# Mutations in a minibinder against a Saccharophagus degradans response regulator receiver

The target is a response regulator receiver from Saccharophagus degradans.

Target sequence: MYTIPDVTQPSAGPIPILIAEDDDDDRLLMQHVFERVFSLSRMHFVEDGQEVLDYLMGQGAYAESSLLEPKLIILDLNMPIISGKDVLLALKANAKYCHIPVVIYSTSDAKADIRWCYTNGAAGYIVKPASIQAMETALMTLGVYWGDLVRLP

Starting binder sequence: MMEEIVKKVKELFPDYEIFEQPSLKTKEDEKGIYPYIKLSIFIENDKGALLLTIKMNEDSIEIKVRQ

Co-folded model of the target and the binder:
Amino acid sequence: MYTIPDVTQPSAGPIPILIAEDDDDDRLLMQHVFERVFSLSRMHFVEDGQEVLDYLMGQGAYAESSLLEPKLIILDLNMPIISGKDVLLALKANAKYCHIPVVIYSTSDAKADIRWCYTNGAAGYIVKPASIQAMETALMTLGVYWGDLVRLP
Amino acid sequence: MMEEIVKKVKELFPDYEIFEQPSLKTKEDEKGIYPYIKLSIFIENDKGALLLTIKMNEDSIEIKVRQ
Repeated sequence: MYTIPDVTQPSAGPIPILIAEDDDDDRLLMQHVFERVFSLSRMHFVEDGQEVLDYLMGQGAYAESSLLEPKLIILDLNMPIISGKDVLLALKANAKYCHIPVVIYSTSDAKADIRWCYTNGAAGYIVKPASIQAMETALMTLGVYWGDLVRLP
Repeated sequence: MMEEIVKKVKELFPDYEIFEQPSLKTKEDEKGIYPYIKLSIFIENDKGALLLTIKMNEDSIEIKVRQ
């Protein structure tokens, strides 16, 4: 198990992260792991692809909200209403949002899905592990990489 | 009641850290909208992890384990 070093706090404040996952237990697991790396105030969870778009564009339930633009999007492919692939395409086709790294976190290990997502601008593709412990390890690694190691735009 | 469930889980898994998350949920089916309590319990150490999910209302208890 890796201990997350407390290297430096950015002077610009917390890094907003948008997480799209329709499975309630997977959302709870992501929150459980990520709050060891991020504060809860940095994370916003949505349950479908339409909600991702509504959040970014200030539409629907978010029409009267003053929300921080996310610096990272974690996206499941298999979501109701609008799929993760459709969301990825929409984000990368929009000049306002195409700079935001999108990391895929999905049960699909199909080579075609992986290749398609990278071809269309995904910053990473992580296949959900089968066990809870492996999922926690993968999510912790993801959190350390995107939260501590790399620079976000 | 949920505190007693968590206490028993701690007794059964003494070498594990236990993290519980209770929530009040609703379920909609053909007959209507029904409240239920969902208790999610993460049971973990450096060797393994489990997610125990307990859904309960007046009439039923459903238990699911993910390993």

All structures are model-generated, and the effects on binding are predicted from them rather than measured.

## Trial 1: p.Phe42Ala, p.Asn45Asp and p.Arg66Gln

Binder Phe42, in strand 2, rests against target Leu28, Leu29 and His32, while Asn45 grazes target Gln133. Binder Arg66, in strand 4, forms a salt bridge with target Asp26 and lies against Ile132. Introducing p.Phe42Ala, p.Asn45Asp and p.Arg66Gln is predicted to lower binding sharply. No reliable pose emerges. Losing an aromatic ring and a charge pair could both matter, but their effects are not separated.

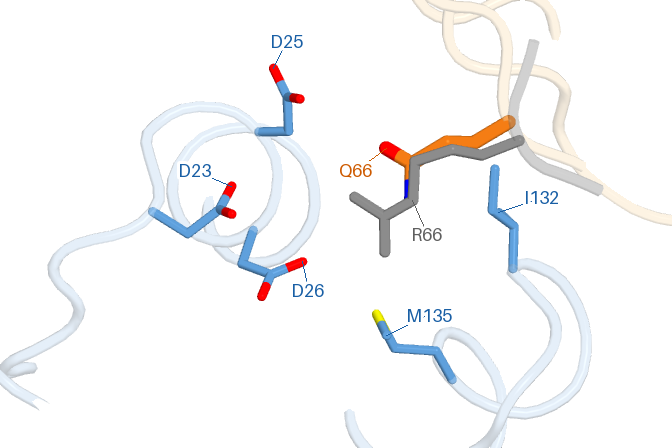
Binder p.Arg66Gln near target Asp25, Asp26 and Ile132, with the old side chain gray, the new one orange and target residues blue. Each close-up shows one of several predicted models, with close polar atoms joined by dashes; a bond that most other predictions lack is treated as absent in the text.

## Trial 2: p.Leu50Ile and p.Arg66Asn

Binder Leu50, in strand 3, has marginal contact with target Ile132, and Arg66 pairs with target Asp26. The combination of p.Leu50Ile and p.Arg66Asn greatly weakens predicted affinity. The binder cannot be placed with confidence. Short, neutral asparagine cannot form the salt bridge, which is a plausible cause, although Ile50 may contribute.

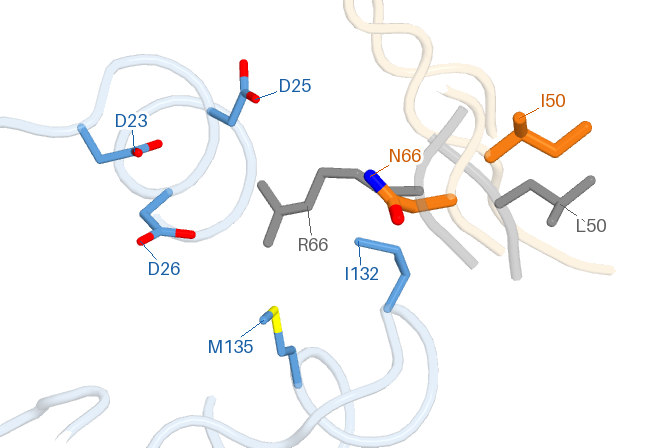
Binder p.Arg66Asn and p.Leu50Ile with target Asp26, Ile132 and Met135.

## Trial 3: p.Lys47His and p.Gly48Met

Binder Lys47 lies in a loop and Gly48 begins strand 3; both only brush target Gln133. With p.Lys47His and p.Gly48Met introduced, predicted affinity falls. The pose is uncertain, and such slight original contacts do not explain the decline.

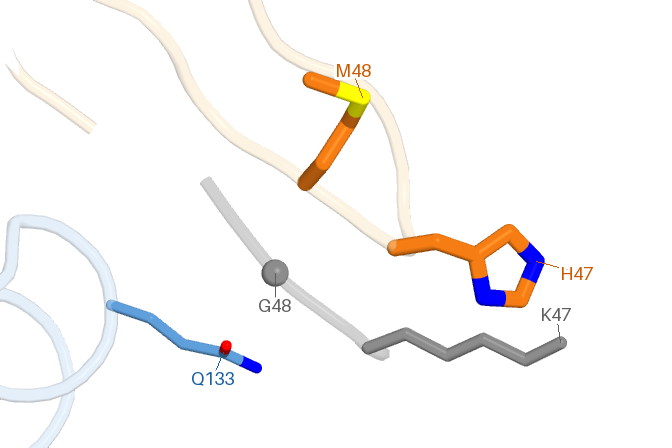
Binder p.Lys47His and p.Gly48Met beside target Gln133.

## Trial 4: p.Ser23Tyr and p.Thr53Ile

Binder Ser23, in strand 1, has no consistent target contact, and Thr53, in strand 3, grazes target Asp25. Introducing p.Ser23Tyr and p.Thr53Ile is predicted to raise binding, and this variant becomes the parent sequence.

Tyr23 lies against target Asp24 and hydrogen-bonds to its backbone, while Ile53 remains peripheral. Binder Phe19 gains contact with target Leu28, and binder Phe42 with target Asp25 and Ile132. Tyrosine's longer reach probably helps, although the strand-favoring isoleucine could share the credit.

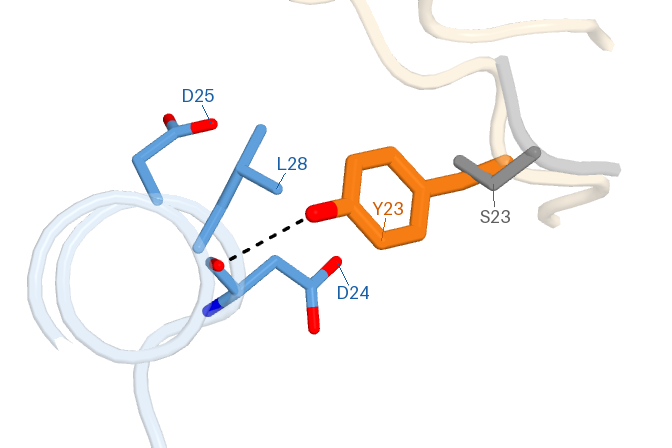
Binder p.Ser23Tyr with target Asp24, Asp25 and Leu28, the old binder laid onto the new pose.

## Trial 5: p.Gln21Lys

Binder Gln21, in strand 1, sits against target Leu28. The p.Gln21Lys mutation improves predicted affinity and is carried into the parent sequence.

Lys21 keeps the Leu28 contact, and binder Arg66 no longer rests on target Ile132. These contacts do not account for the gain. Lysine's methylene chain may suit the leucine while its charge complements the acidic patch nearby, but no new salt bridge appears.

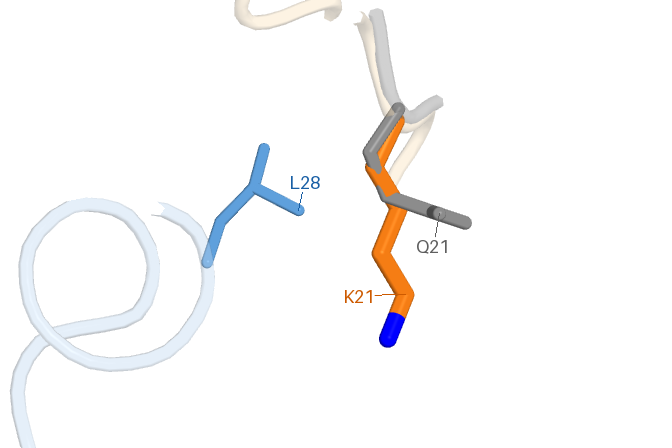
Binder p.Gln21Lys beside target Leu28.

## Trial 6: p.Lys27Glu, p.Leu51Phe and p.Gln67Asn

Binder Lys27, in strand 1, makes no persistent target contact. Leu51, in strand 3, lies against target Asp25, and the terminal Gln67 shares a backbone-to-backbone hydrogen bond with target Ile132. With p.Lys27Glu, p.Leu51Phe and p.Gln67Asn introduced, predicted affinity drops steeply. No dependable pose is found. Added bulk at position 51 or a charge reversal facing an acidic target could be responsible.

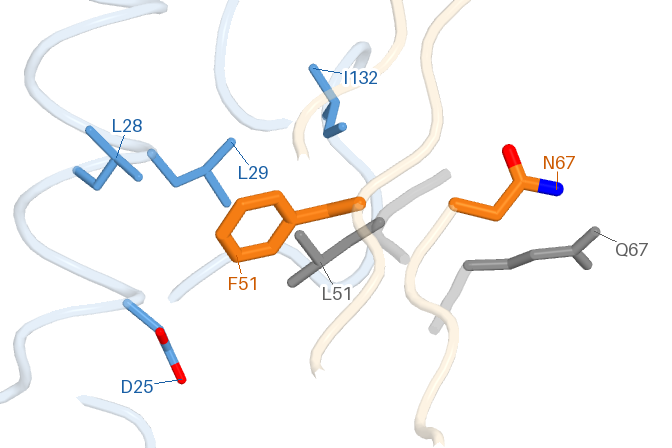
Binder p.Leu51Phe and p.Gln67Asn with target Asp25, Leu29 and Ile132.

## Trial 7: p.Gly48Glu

Binder Gly48 makes only glancing contact with target Gln133. Introducing p.Gly48Glu is expected to lower binding substantially, and the pose becomes uncertain. In this parent sequence, another acidic residue near binder Glu44 and target Glu136 may be unfavorable, although the contacts do not establish this.

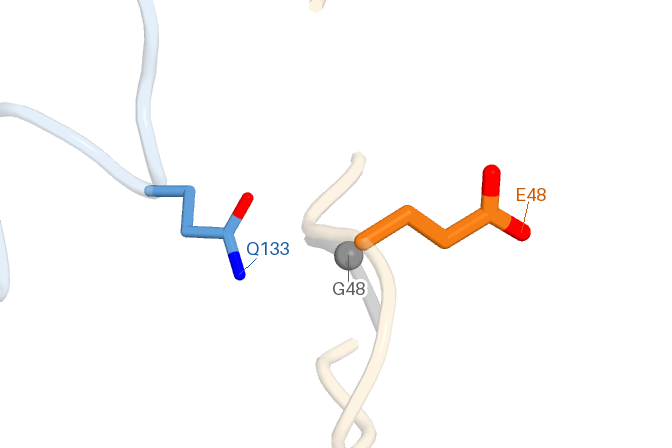
Binder p.Gly48Glu near target Gln133, the variant laid onto the earlier design's pose.

## Trial 8: p.Leu51Phe

Binder Leu51 rests against target Asp25. On its own, p.Leu51Phe greatly weakens predicted affinity and leaves no reliable pose. Both side chains are hydrophobic, so the likely problem is shape: a rigid ring may not fit the space that leucine occupies. This mutation could be enough to explain trial 6.

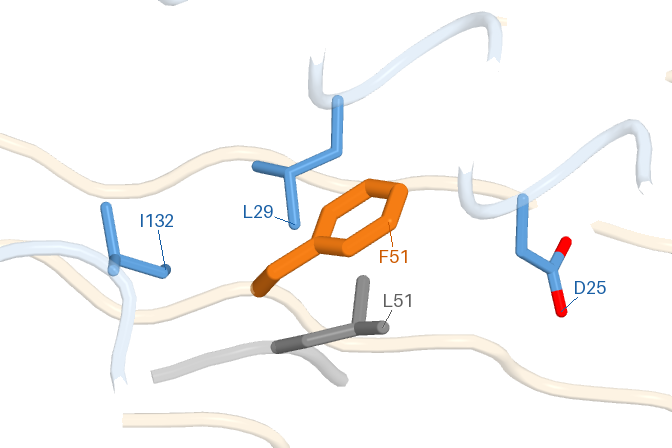
Binder p.Leu51Phe with target Asp25, Leu29 and Ile132.

## Trial 9: p.Phe19Val

Binder Phe19, in strand 1, covers target Leu28 and His32. With p.Phe19Val introduced, computed affinity falls markedly, and the binder has no well-defined placement. Valine is nonpolar but probably too short to span these two residues, which lie a helical turn apart.

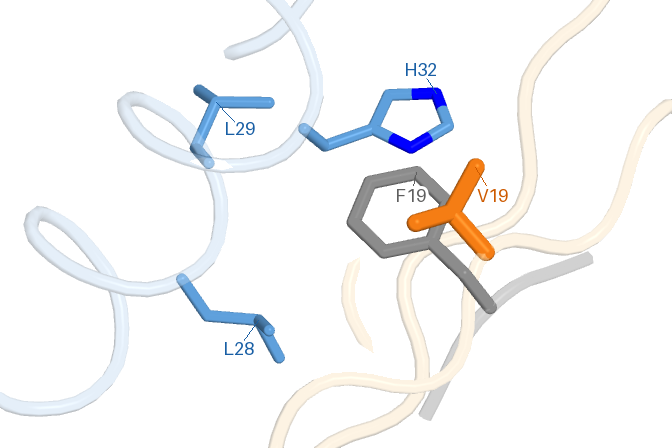
Binder p.Phe19Val with target Leu28, Leu29 and His32, the variant laid onto the earlier design's pose.

## Trial 10: p.Phe19Lys, p.Glu20Tyr and p.Lys21Tyr

In strand 1 of the binder, Phe19 contacts target Leu28 and His32, Glu20 skims Leu28, and Lys21 lies against it. Introducing p.Phe19Lys, p.Glu20Tyr and p.Lys21Tyr is predicted to lower binding considerably.

The pose shifts. Tyr21 still meets Leu28, but Lys19 and Tyr20 make no lasting contact. Binder Glu17 loses its salt bridge to target Arg36, Tyr23 its hydrogen bond to target Asp24, and Phe42 its contact with target Asp25. New contacts from binder Phe42, Leu51 and Ile53 evidently do not compensate. Given trial 9, removal of the Phe19 ring is a likely contributor.

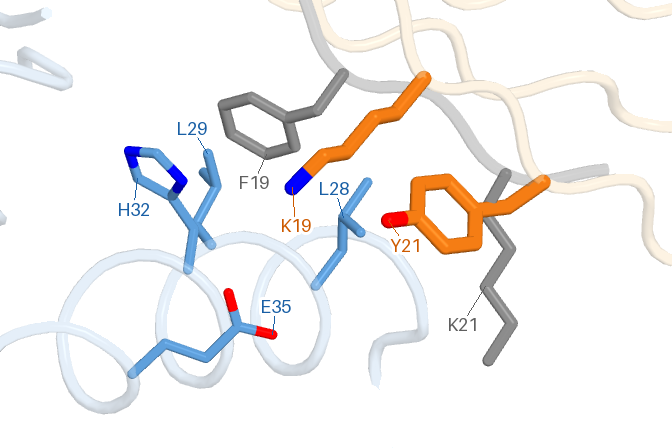
Binder p.Phe19Lys and p.Lys21Tyr with target Leu28, Leu29 and His32.

## Trial 11: p.Lys25Arg, p.Lys38Pro and p.Gln67His

Binder Lys25, in strand 1, forms a salt bridge with target Asp24, and Lys38, in strand 2, pairs with both Asp24 and Asp25. The backbone of binder Gln67 bonds to target Ile132. Together, p.Lys25Arg, p.Lys38Pro and p.Gln67His severely weaken predicted affinity, with no trustworthy pose. Proline is the leading suspect because it removes a positive charge and a backbone hydrogen-bond donor from a strand, but it is not tested alone.

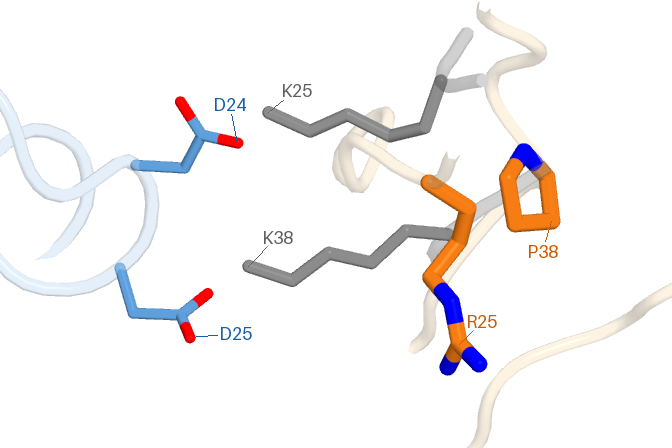
Binder p.Lys25Arg and p.Lys38Pro with target Asp24 and Asp25, the variant laid onto the earlier design's pose.

## Trial 12: p.Lys21Leu and p.Phe42Val

Binder Lys21 touches target Leu28, while Phe42 contacts target Asp25, Leu28, Leu29 and Ile132. With p.Lys21Leu and p.Phe42Val introduced, predicted affinity falls sharply. The pose is unresolved. Shrinking the central ring probably leaves a gap, although the lost charge at position 21 may also matter.

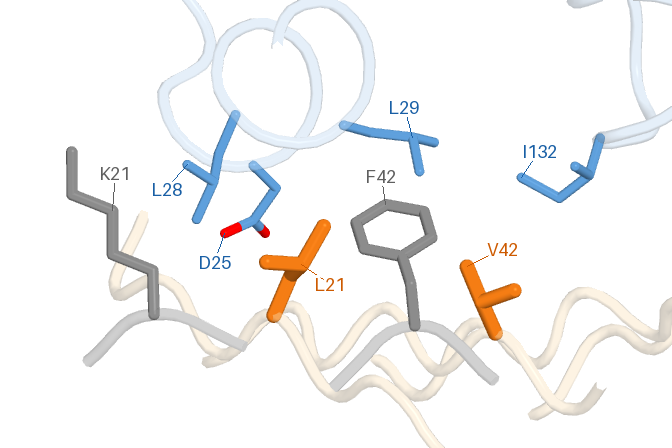
Binder p.Phe42Val and p.Lys21Leu with target Asp25, Leu28, Leu29 and Ile132.

## Trial 13: p.Phe42Val

Binder Phe42 spans the target's Asp25, Leu28 and Leu29 on one helix and Ile132 on another. Introducing p.Phe42Val alone is predicted to lower binding greatly.

Val42 reaches only Leu28. Binder Glu44, Ile53 and Arg66 gain contacts with target His32, Asp25 and Ile132, respectively, but binder Glu17 loses its salt bridge to target Arg36 and Ala49 leaves target Gln133. A large side chain seems necessary to bridge the helices, consistent with trials 1 and 12.

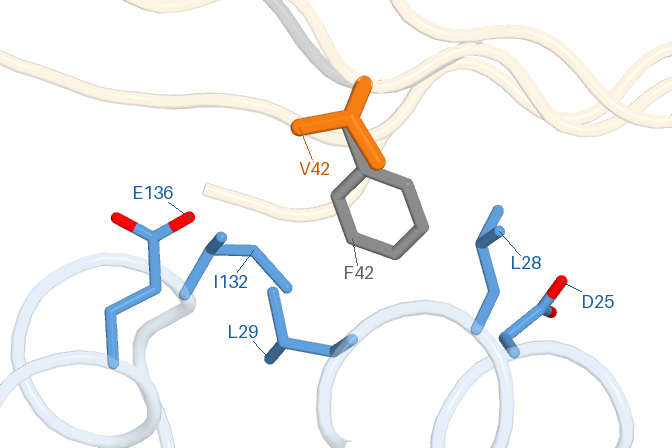
Binder p.Phe42Val with target Asp25, Leu28, Leu29 and Ile132.

## Trial 14: p.Lys10Arg and p.Leu51Phe

Binder Lys10, in helix 1, has no regular contact with the target, whereas Leu51 meets target Asp25. The pairing of p.Lys10Arg and p.Leu51Phe strongly weakens modelled affinity and gives no credible pose. The conservative helix mutation apparently cannot offset the penalty that Phe51 carries alone.

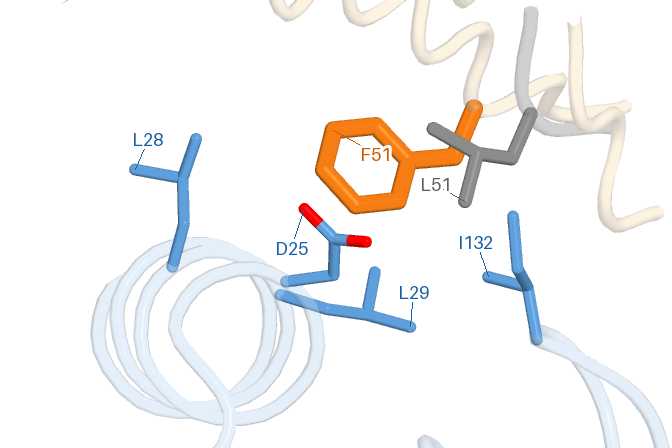
Binder p.Leu51Phe with target Asp25, Leu28, Leu29 and Ile132.

## Trial 15: p.Ala49Arg

Binder Ala49, in strand 3, nestles against target Ile132 and Gln133. With p.Ala49Arg introduced, predicted affinity drops steeply, and the binder cannot be positioned reliably. A site that accommodates a methyl group probably lacks room for a long, charged side chain.

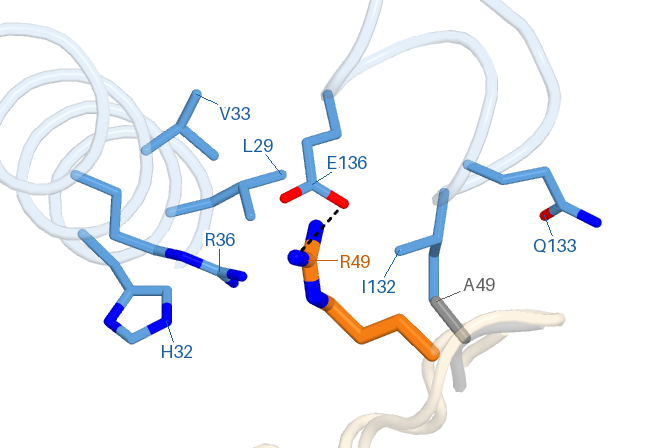
Binder p.Ala49Arg with target Leu29, His32, Arg36, Ile132, Gln133 and Glu136.

## Trial 16: p.Gly48Glu and p.Leu51Phe

Binder Gly48 grazes target Gln133, and Leu51 lies against target Asp25. Introducing p.Gly48Glu and p.Leu51Phe is expected to lower binding substantially. The pose is again uncertain. Each mutation is unfavorable alone in this parent sequence, and neither appears to relieve the other.

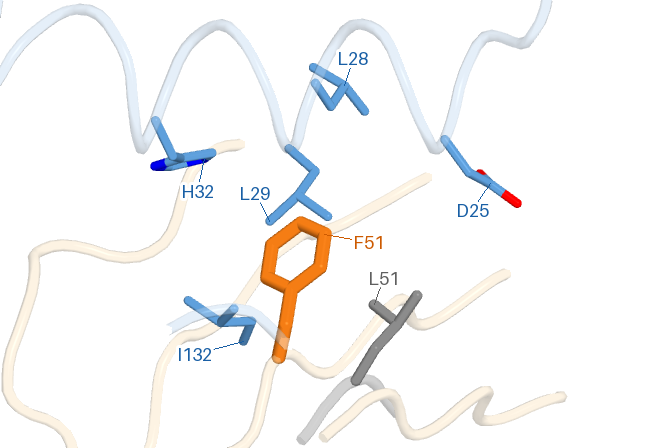
Binder p.Leu51Phe with target Asp25, Leu29, His32 and Ile132.

## Trial 17: p.Glu44Thr, p.Gly48Glu and p.Gln67Asn

Binder Glu44, in strand 2, hydrogen-bonds to target His32 and pairs with Arg36, but also sits near the like-charged target Glu136. Binder Gly48 brushes target Gln133, and Gln67 bonds to the backbone of target Ile132. The combination of p.Glu44Thr, p.Gly48Glu and p.Gln67Asn improves predicted affinity and becomes the parent sequence.

Thr44 gives up both polar interactions and rests against Glu136. Glu48 remains marginal, and Asn67 preserves the backbone bond. Binder Asp46 and Lys47 gain backbone hydrogen bonds to target Gln133. Relief of charge repulsion may let this loop settle, while binder Glu17 still engages target His32 and Arg36. That could explain why Glu48 is tolerated here but not in trial 7, although no single mutation can be credited.

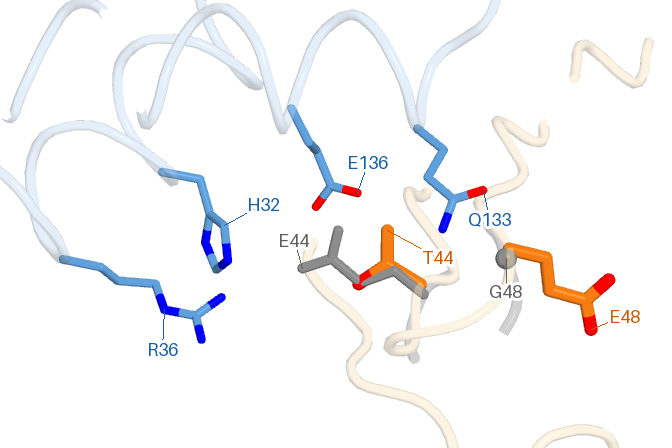
Binder p.Glu44Thr and p.Gly48Glu with target His32, Arg36, Gln133 and Glu136.

## Final design and target preferences

The best design comes from trial 17 and carries p.Gln21Lys, p.Ser23Tyr, p.Glu44Thr, p.Gly48Glu, p.Thr53Ile and p.Gln67Asn. Its interface is modelled with confidence, and its predicted binding is far better than that of the starting binder.

Final binder sequence: MMEEIVKKVKELFPDYEIFEKPYLKTKEDEKGIYPYIKLSIFITNDKEALLLIIKMNEDSIEIKVRN

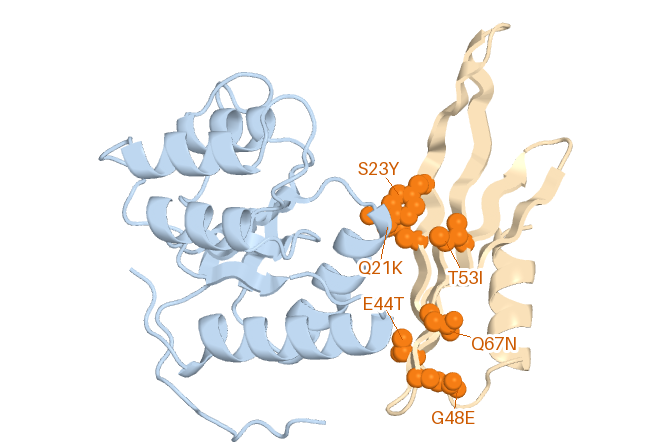
The final complex, with the target pale blue, the binder pale orange and side chains that differ from the start as orange spheres.

The predictions favor large aromatic side chains at binder positions 19 and 42, which together cover target Leu28, Leu29, His32 and Ile132. Beside them, they favor a small residue at position 49 and leucine at position 51. Lysine is preferred to glutamine at position 21, over target Leu28.

Around this core, target Asp24 and Asp25 are matched by binder Lys25 and Lys38 and by hydrogen bonds from Tyr23 and Ser40. Binder Glu17 complements target His32 and Arg36, while neutral Thr44 appears to suit target Glu136. Backbone hydrogen bonds from binder positions 46, 47 and 67 engage target Gln133 and Ile132.

The predictions argue against shrinking either phenylalanine, enlarging positions 49 or 51, and adding Glu48 while Glu44 remains. Proline at position 38 and neutral replacements for Arg66 also appear unfavorable, although these are tested only alongside other mutations.